# Editing a minibinder against a bacterial DUF2267 protein

The target was a bacterial DUF2267 domain-containing protein, and the starting design was a helical minibinder of 69 residues.

Target sequence: MAERGLEGIDETVQLTYTWIDEVAERMGSDRHHGFQALRTFLQLLRDHLQVDEAAQLAAQLPVLLRGFFYEGWDPGHDLLHERGGDEFVARFMERCPVKTIDPEKAIPAAWAVLRKHVSAGEVEDVFQSLPKGVRELLERA

Starting design: MSEEEIEFVLEILSHFVKGLGGILRVKKIEKSEKARELLKRLKEAVKKGDIEELSETFKEFLEFIEENQ

Here is the predicted structure of the unmutated complex.
Amino acid sequence: MAERGLEGIDETVQLTYTWIDEVAERMGSDRHHGFQALRTFLQLLRDHLQVDEAAQLAAQLPVLLRGFFYEGWDPGHDLLHERGGDEFVARFMERCPVKTIDPEKAIPAAWAVLRKHVSAGEVEDVFQSLPKGVRELLERA
Amino acid sequence: MSEEEIEFVLEILSHFVKGLGGILRVKKIEKSEKARELLKRLKEAVKKGDIEELSETFKEFLEFIEENQ
């Protein structure tokens, strides 16, 4: 079968595209912007979580997104702690490789998609692990 | 699969393989010879753009991860 080599990743790619395309749609942007926004958001979120908390969240991600989540991760570094939502937004802008992405659209979009697919209990646990200013930012989403 | 679709899949997979060390570490199998072999093969296939090798190796990786729950 000419397409036999693609079968091993097709379902996983489709699952990943579901998340990416939902972010892109909520942002009013294209798939590549959705991908970079989602990846940047997940990596920022990760850096606020203790090792066990990060692993618990990651376990609910499709495996390709789980790879993005762990990309560049150093569990030995100090956790991020923002004093306000503006600092979280600034970090998103700094880390996102596509500088034309609007963080005021991207951050709420990525959070909404995460909340849609991850169990409510895990979403709450992650949310309560975040600094107050980040929680207030995400609540406005 | 169009050339544009292949390029995006390869971009996604290039970021994914950079996070594999974390996946393996959390499962406490990062020192496994099988895990190291699979990681090398995945990284090399991404670099070459070899979709068939990527698909085959990725399937093997998923089976390995499930067996080491």
């Amino acid at each position: 079968m000419a397409e036999r080599g693609l079968e091993g990743i097709d379902e996983t790619v489709q699952l990943t595209y579901t998340w990416i395309d939902e972010v892109a749609e909520r942002m009013g942007s294209d798939r590549h912007h959705g991908f970079q926004a989602l990846r940047t958001f997940l990596q920022l979120l990760r850096d606020h979580l203790q090792v066990d908390e990060a692993a618990q969240l990651a376990a609910q991600l499709p495996v390709l997104l789980r790879g993005f989540f762990y990309e560049g991760w150093d569990p030995g570094h100090d956790l991020l702690h923002e004093r306000g939502g503006d600092e979280f937004v600034a970090r998103f802008m700094e880390r996102c490789p596509v500088k034309t992405i609007d963080p005021e659209k991207a951050i709420p979009a990525a959070w909404a998609v995460l909340r849609k697919h991850v169990s409510a209990g895990e979403v709450e646990d992650v949310f309560q692990s975040l600094p107050k200013g980040v929680r207030e930012l995400l609540e406005r989403a | 699969m169009s050339e544009e679709e292949i390029e995006f899949v390869l971009e996604i997979l290039s970021h994914f393989v950079k996070g594999l060390g974390g996946i393996l570490r959390v499962k406490k199998i990062e020192k496994s010879e099988k895990a190291r072999e699979l990681l090398k093969r995945l990284k090399e296939a991404v670099k070459k753009g070899d979709i068939e090798e990527l698909s085959e190796t990725f399937k093997e990786f998923l089976e390995f991860i499930e067996e080491n729950q």

All structures and binding outcomes here were computed, and none was tested by experiment.

The binder met the target mainly through its first and third helices. On the first, F8, I12, L13 and F16 faced a largely hydrophobic surface that included target I9, Y17, F35, V63 and L64. Binder E11 formed hydrogen bonds with target H32 and Q36, as did binder H15 with target R39 and E71. Farther along, binder I23 and V26 reached target Y70. On the third helix, binder I51, S55, F58 and L62 lay against the target's N-terminal region and V63.

Each candidate was made from the current lead, the best design up to that point, and compared with it.

## K59D

Predicted affinity was essentially unchanged by K59D. On the binder's third helix, K59 had only grazed target G8, whereas the aspartate formed a salt bridge with target R4. Other contacts disappeared, including the hydrogen bond from binder S55 to the backbone of target G8, and these losses may have offset the new charge pair. The starting design remained the current lead.

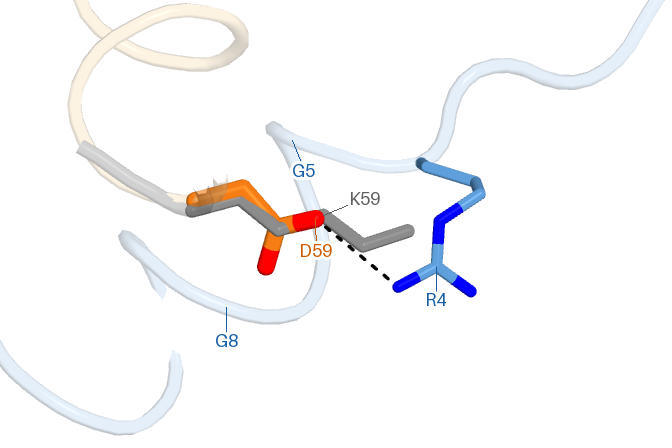
K59D beside target R4, G5 and G8, with the old side chain in gray, the new one in orange and target residues in blue. Only one of the repeated predictions is pictured each time, with dashes for its possible hydrogen bonds; the text counts only contacts that most of the models share.

## K18G + V26S

With K18G + V26S, predicted affinity increased. Both edits shortened side chains on the first helix. Binder K18 had rested against target E71, which glycine scarcely reached. Binder V26 had touched target A55, Y70 and W73, and serine kept only Y70.

Binder I23 gained target G67, but binder I12 and F16 lost some packing, so the contacts do not readily explain the gain. Neither edit was tested alone, and both were carried forward.

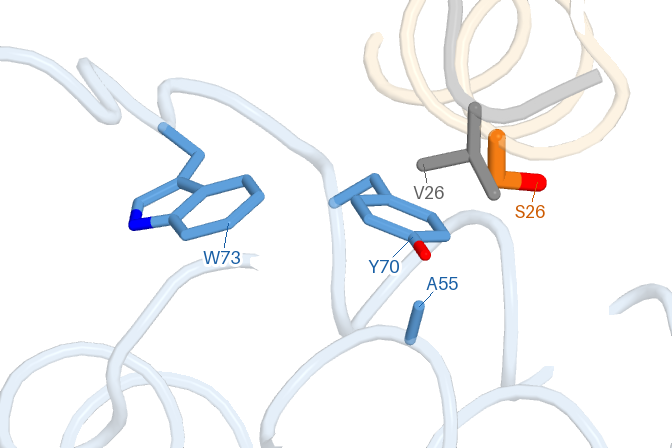
V26S near target A55, Y70 and W73.

## I12M

Predicted affinity rose with I12M. In the current lead, this first-helix isoleucine touched target F35 and F68. Methionine kept both and also reached target Y17. Its longer, unbranched side chain can bend to follow aromatic rings, which probably gave a closer fit. Next to it, binder L13 exchanged target L64 for I9. The edit was kept.

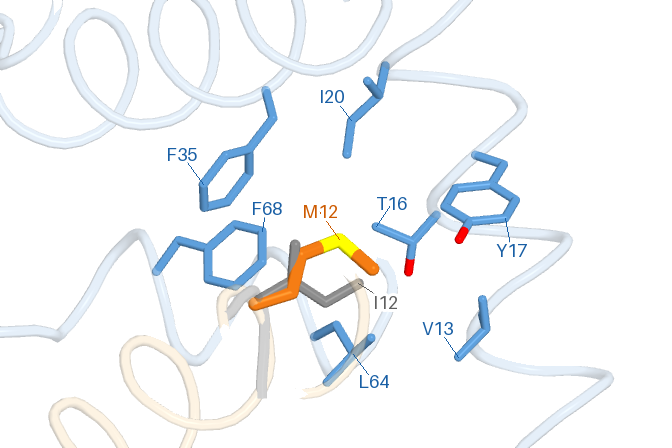
I12M among target residues including Y17, F35 and F68.

## M1L + M12Y + F16M

M1L + M12Y + F16M made predicted affinity fall sharply. The binder adopted a different pose, with its N-terminal residue moving from target L6 to I9 and D10. Binder Y12 left target Y17 and F35 to lie by F68 and E71, while binder M16 met target R66 and Y70 in place of V63 and L64. Changing two central hydrophobic residues may have spoiled the original fit, though the edits could not be judged separately. None was retained.

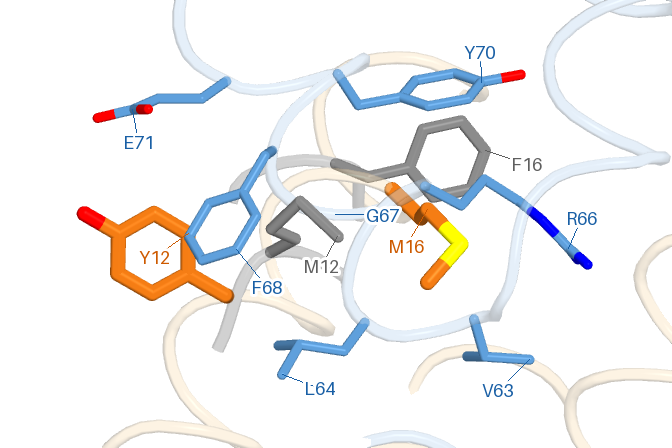
M12Y and F16M near target V63, L64, R66, F68, Y70 and E71, with the old binder laid onto the new pose.

## M1H + I51V

M1H + I51V left predicted affinity about where it had been. At the binder's N-terminus, histidine preserved the contact with target L6 and added hydrogen bonds involving target E3 and D10. On the third helix, the smaller V51 still touched target L6 but no longer G5. Hydrogen bonds at a chain end must often compete with water, which may explain the lack of net benefit. The current lead stood.

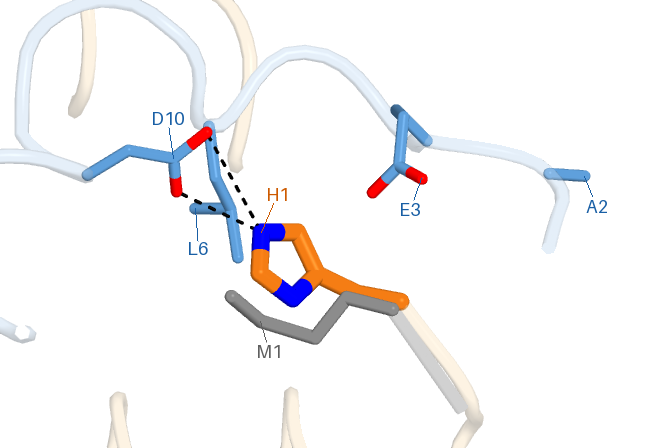
M1H beside target A2, E3, L6 and D10.

## E5W + F8G + F16N

A steep decrease in predicted affinity followed E5W + F8G + F16N. The binder could no longer be placed reliably on the target. Binder E5 had been marginal to the interface, but F8 had nestled against target Y17, R31, H32 and F35, and F16 against target V63 and L64. Replacing one ring with glycine and the other with a polar amide plausibly removed essential hydrophobic surface, although the tryptophan may also have contributed. The candidate was discarded.

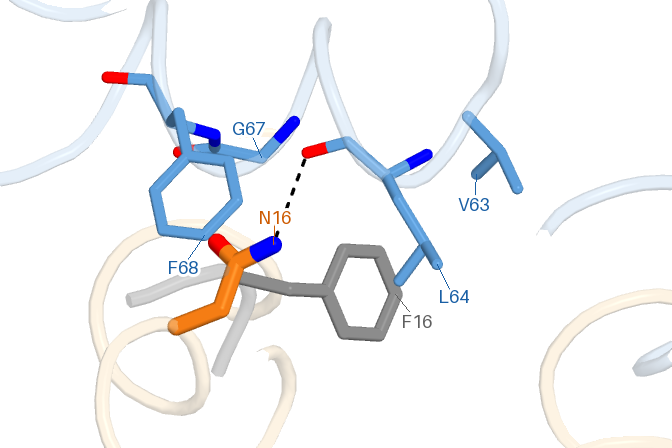
F16N with target V63, L64, G67 and F68.

## L13I

Predicted affinity decreased with L13I. On the first helix, isoleucine retained leucine's contact with target I9 and added L64. Elsewhere, binder S55 gained a hydrogen bond to the backbone of target G5, and binder V9 lost target L6. These changes offer no clear explanation, though branching close to the backbone may have suited the helix less well. Leucine stayed.

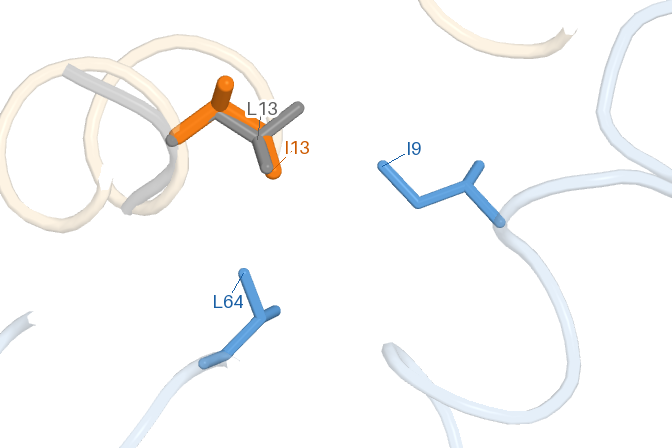
L13I next to target I9 and L64.

## G19I

G19I caused a large fall in predicted affinity. Binder G19, on the first helix, had sat just within reach of target G67, Y70 and E71, and with isoleucine no dependable binding pose emerged. The helix probably passed too close to the target here to accommodate a branched side chain. A residue with little contact can still matter because it leaves room, and glycine was retained.

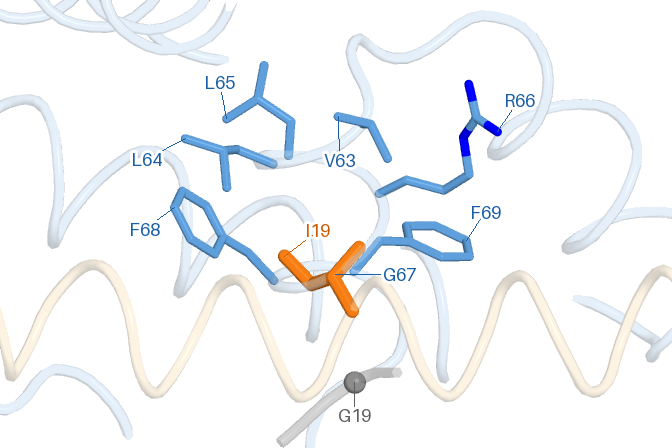
G19I laid onto the earlier design's pose, near target residues V63 through F69.

## V9L + S55A + F58V

For V9L + S55A + F58V, predicted affinity rose. On the first helix, binder L9 kept target V13 and traded L6 for target M1. On the third, binder A55 gave up serine's hydrogen bond to the backbone of target G8 and its contact with L6, resting on target I9 instead. Binder V58 kept target I9 but lost T12 and L64.

Meanwhile, binder L13 regained target L64 and binder F16 reached target F68. Redistributing hydrophobic bulk may have let the helices settle better, but no single edit could be credited. All three entered the current lead.

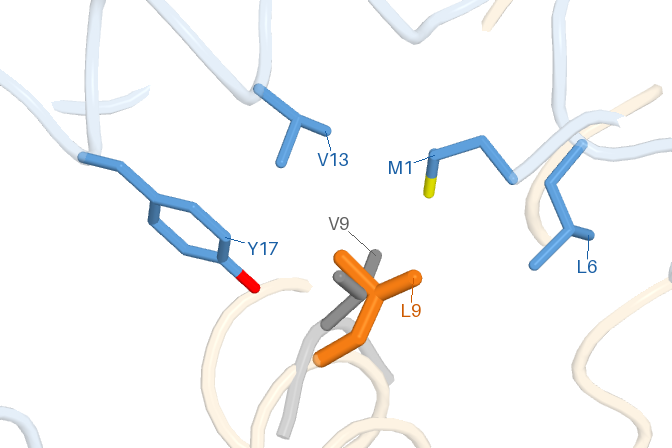
V9L near target M1, L6, V13 and Y17.

## F8W + L9N + V58A

Predicted affinity fell steeply with F8W + L9N + V58A. Binder W8 kept phenylalanine's partners, and both it and binder N9 formed hydrogen bonds with target Y17. However, N9 lost target M1 and V13, and binder A58 hardly reached target I9.

The hydrogen bonds from binder E11 to target H32 and from binder H15 to target R39 also vanished, as did binder M12's contact with target F35. The new polar contacts apparently could not compensate, and the candidate was dropped.

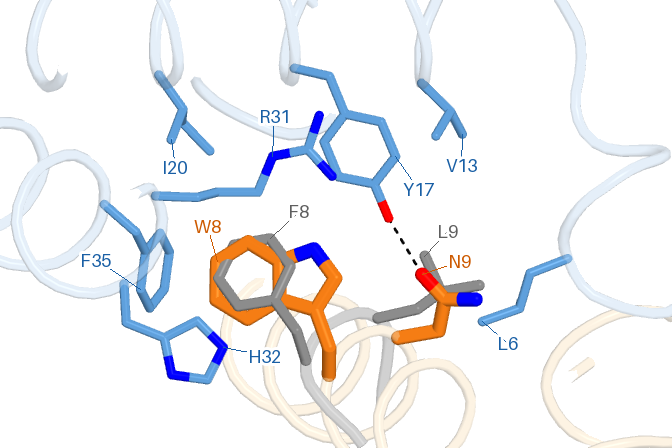
F8W and L9N among target residues including V13, Y17, R31, H32 and F35.

## M12F

M12F brought a large decrease in predicted affinity. Methionine had by now been touching target T16, Y17, F35 and F68. Phenylalanine kept these and added target V13, I20 and L64, while binder L13 lost target L64 and binder I51 lost target L6. The rigid ring may have crowded the pocket and displaced other parts of the binder, so more neighbours need not mean a better fit. Methionine remained.

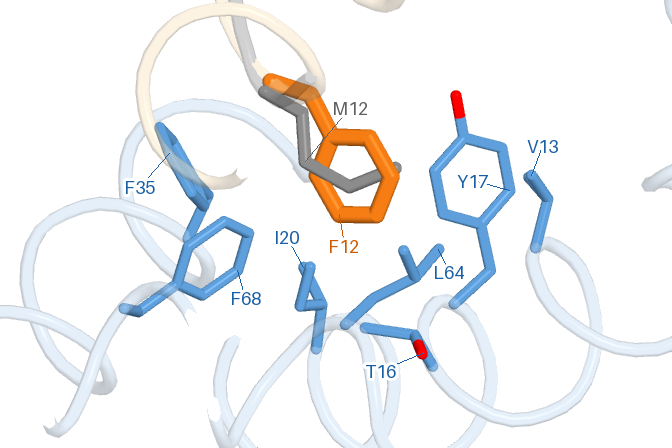
M12F surrounded by target V13, T16, Y17, I20, F35, L64 and F68.

## I51V + L62I

Predicted affinity decreased when I51V + L62I was introduced. Both third-helix positions kept their partners, target L6 for binder V51 and target T12 and V63 for binder I62, so the contacts do not account for the result. I51V had appeared in an earlier neutral pair, which casts suspicion on L62I without isolating it. Neither edit was adopted.

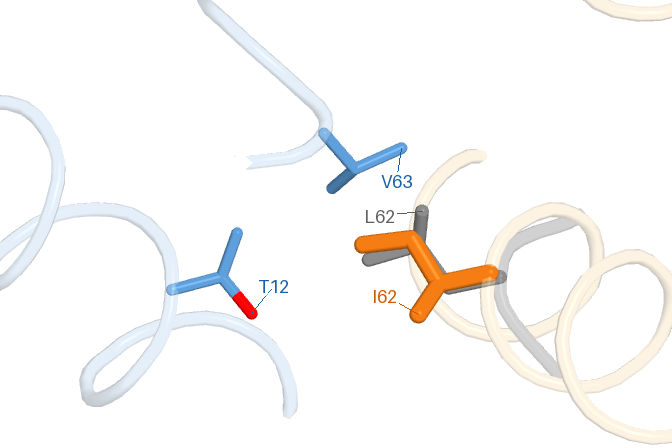
L62I against target T12 and V63.

## H15F + G22A + L62M

With H15F + G22A + L62M, predicted affinity fell a long way. Binder F15 touched the same target residues as histidine, F35, R39, F68 and E71, but lacked the ring nitrogens needed to hydrogen-bond with R39 and E71. Binder A22 pressed against target Y70, while binder S26 lost that contact and binder F16 lost target F68. Binder M62 kept target T12 and V63.

Leaving charged target residues without their polar partner is a plausible cause, though the other edits may share responsibility. The current lead was unchanged.

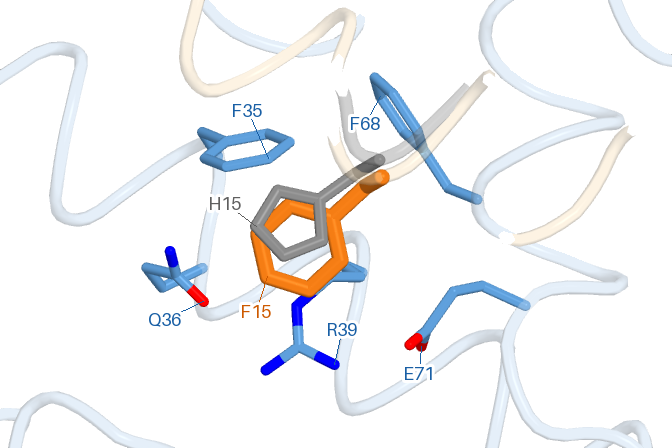
H15F beside target F35, Q36, R39, F68 and E71.

## I6E

I6E had no appreciable effect on predicted affinity. Binder I6, early in the first helix, had only brushed target R4. Glutamate made no lasting contact despite its complementary charge, and binder I51 lost target L6. The position seemed peripheral, and the edit was not carried forward.

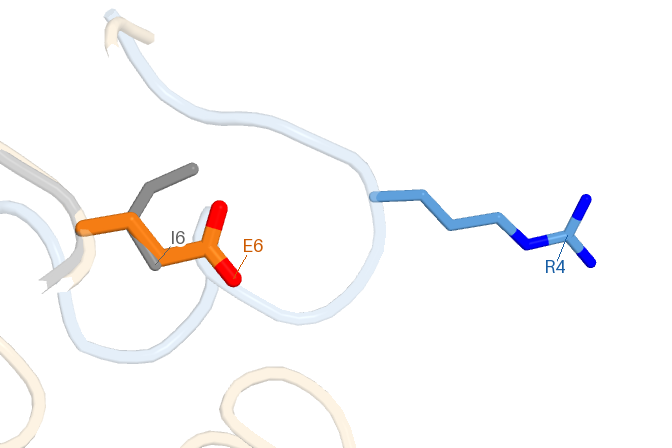
I6E near target R4.

## F16H + L62P

Predicted affinity decreased greatly with F16H + L62P. No credible pose was found. Binder F16 had covered target V63, L64, G67 and F68, a nonpolar patch that would be expected to suit histidine poorly. Binder L62 had met target T12 and V63, and proline tends to disrupt helices. Either edit could have been responsible, and both were rejected.

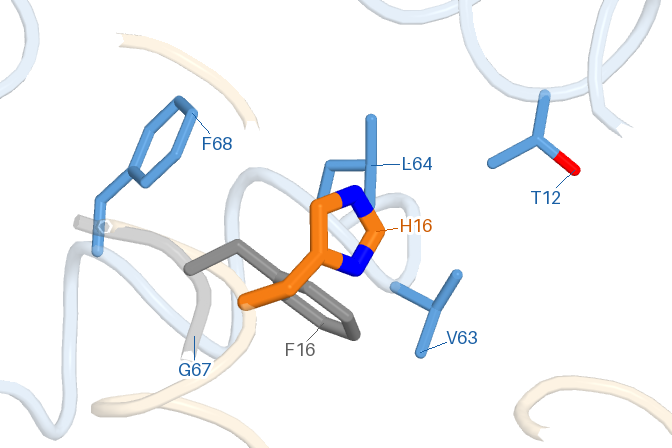
F16H laid onto the earlier design's pose, near target V63, L64, G67 and F68.

## I6V + I23Q

I6V + I23Q produced a sharp fall in predicted affinity. Binder V6 had no consistent partner, and binder I51 again lost target L6. Binder Q23 stayed beside target R66 and Y70 but lost G67. Because position 6 had tolerated glutamate, the polar replacement of I23 was the likelier cause, although it was not tested alone. The current lead was kept.

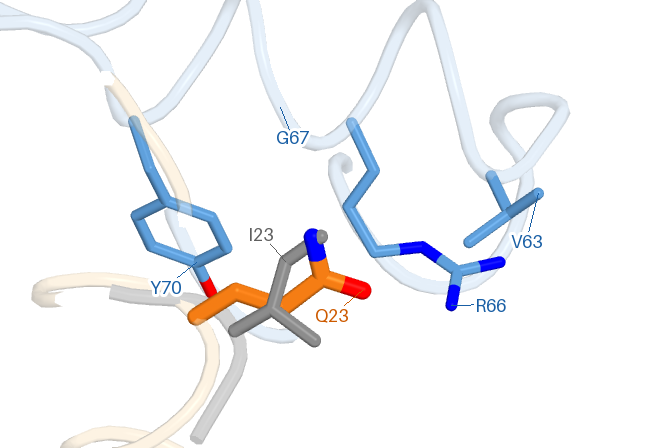
I23Q near target V63, R66, G67 and Y70.

## M12Y

On its own, M12Y made predicted affinity fall drastically. Where methionine had fitted among target T16, Y17, F35 and F68, tyrosine left the binder without a well-defined pose. As with phenylalanine, the ring was probably too bulky and rigid, and its hydroxyl would add a polar group to a largely nonpolar pocket. The edit was not kept.

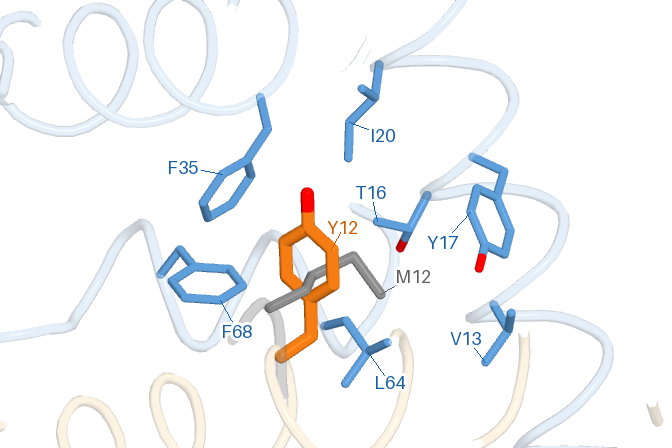
M12Y with target residues including T16, Y17, F35 and F68.

## The final design

The best design overall carried V9L + I12M + K18G + V26S + S55A + F58V. Its predicted affinity was far higher than that of the starting design, and its interface was modelled with confidence.

Final design: MSEEEIEFLLEMLSHFVGGLGGILRSKKIEKSEKARELLKRLKEAVKKGDIEELAETVKEFLEFIEENQ

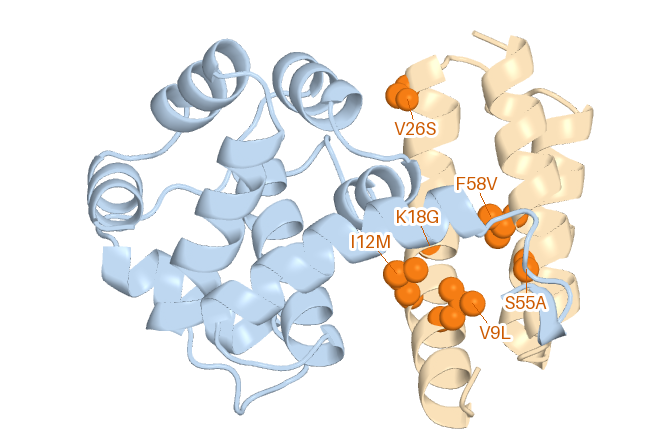
The final complex, with the target in pale blue, the binder in pale orange and side chains that differ from the start as orange spheres.

## What the predictions favor

The predictions favor a first helix that lays well-fitted hydrophobic side chains along the target. The clearest preference was at binder position 12, where flexible methionine outperformed isoleucine among target Y17, F35 and F68, and both phenylalanine and tyrosine fared much worse. Single edits also supported leucine over isoleucine at binder position 13 and glycine over isoleucine at 19.

Evidence from combined edits favors keeping binder F8 against target Y17, R31, H32 and F35, binder F16 over target V63 and L64, and binder I23 by target R66 and Y70. It also supports preserving the hydrogen bonds from binder E11 to target H32 and Q36, and from binder H15 to target R39 and E71. Binder G18 and S26 were favored as a pair, and L9, A55 and V58 as a group, with L62 remaining against target T12 and V63.

The changes to avoid, on these predictions, are rings at binder position 12, bulk at 19 and polar replacements for the central hydrophobic residues. Adding charges or hydrogen bonds at the margins, at binder positions 1, 6 and 59, brought no predicted gain.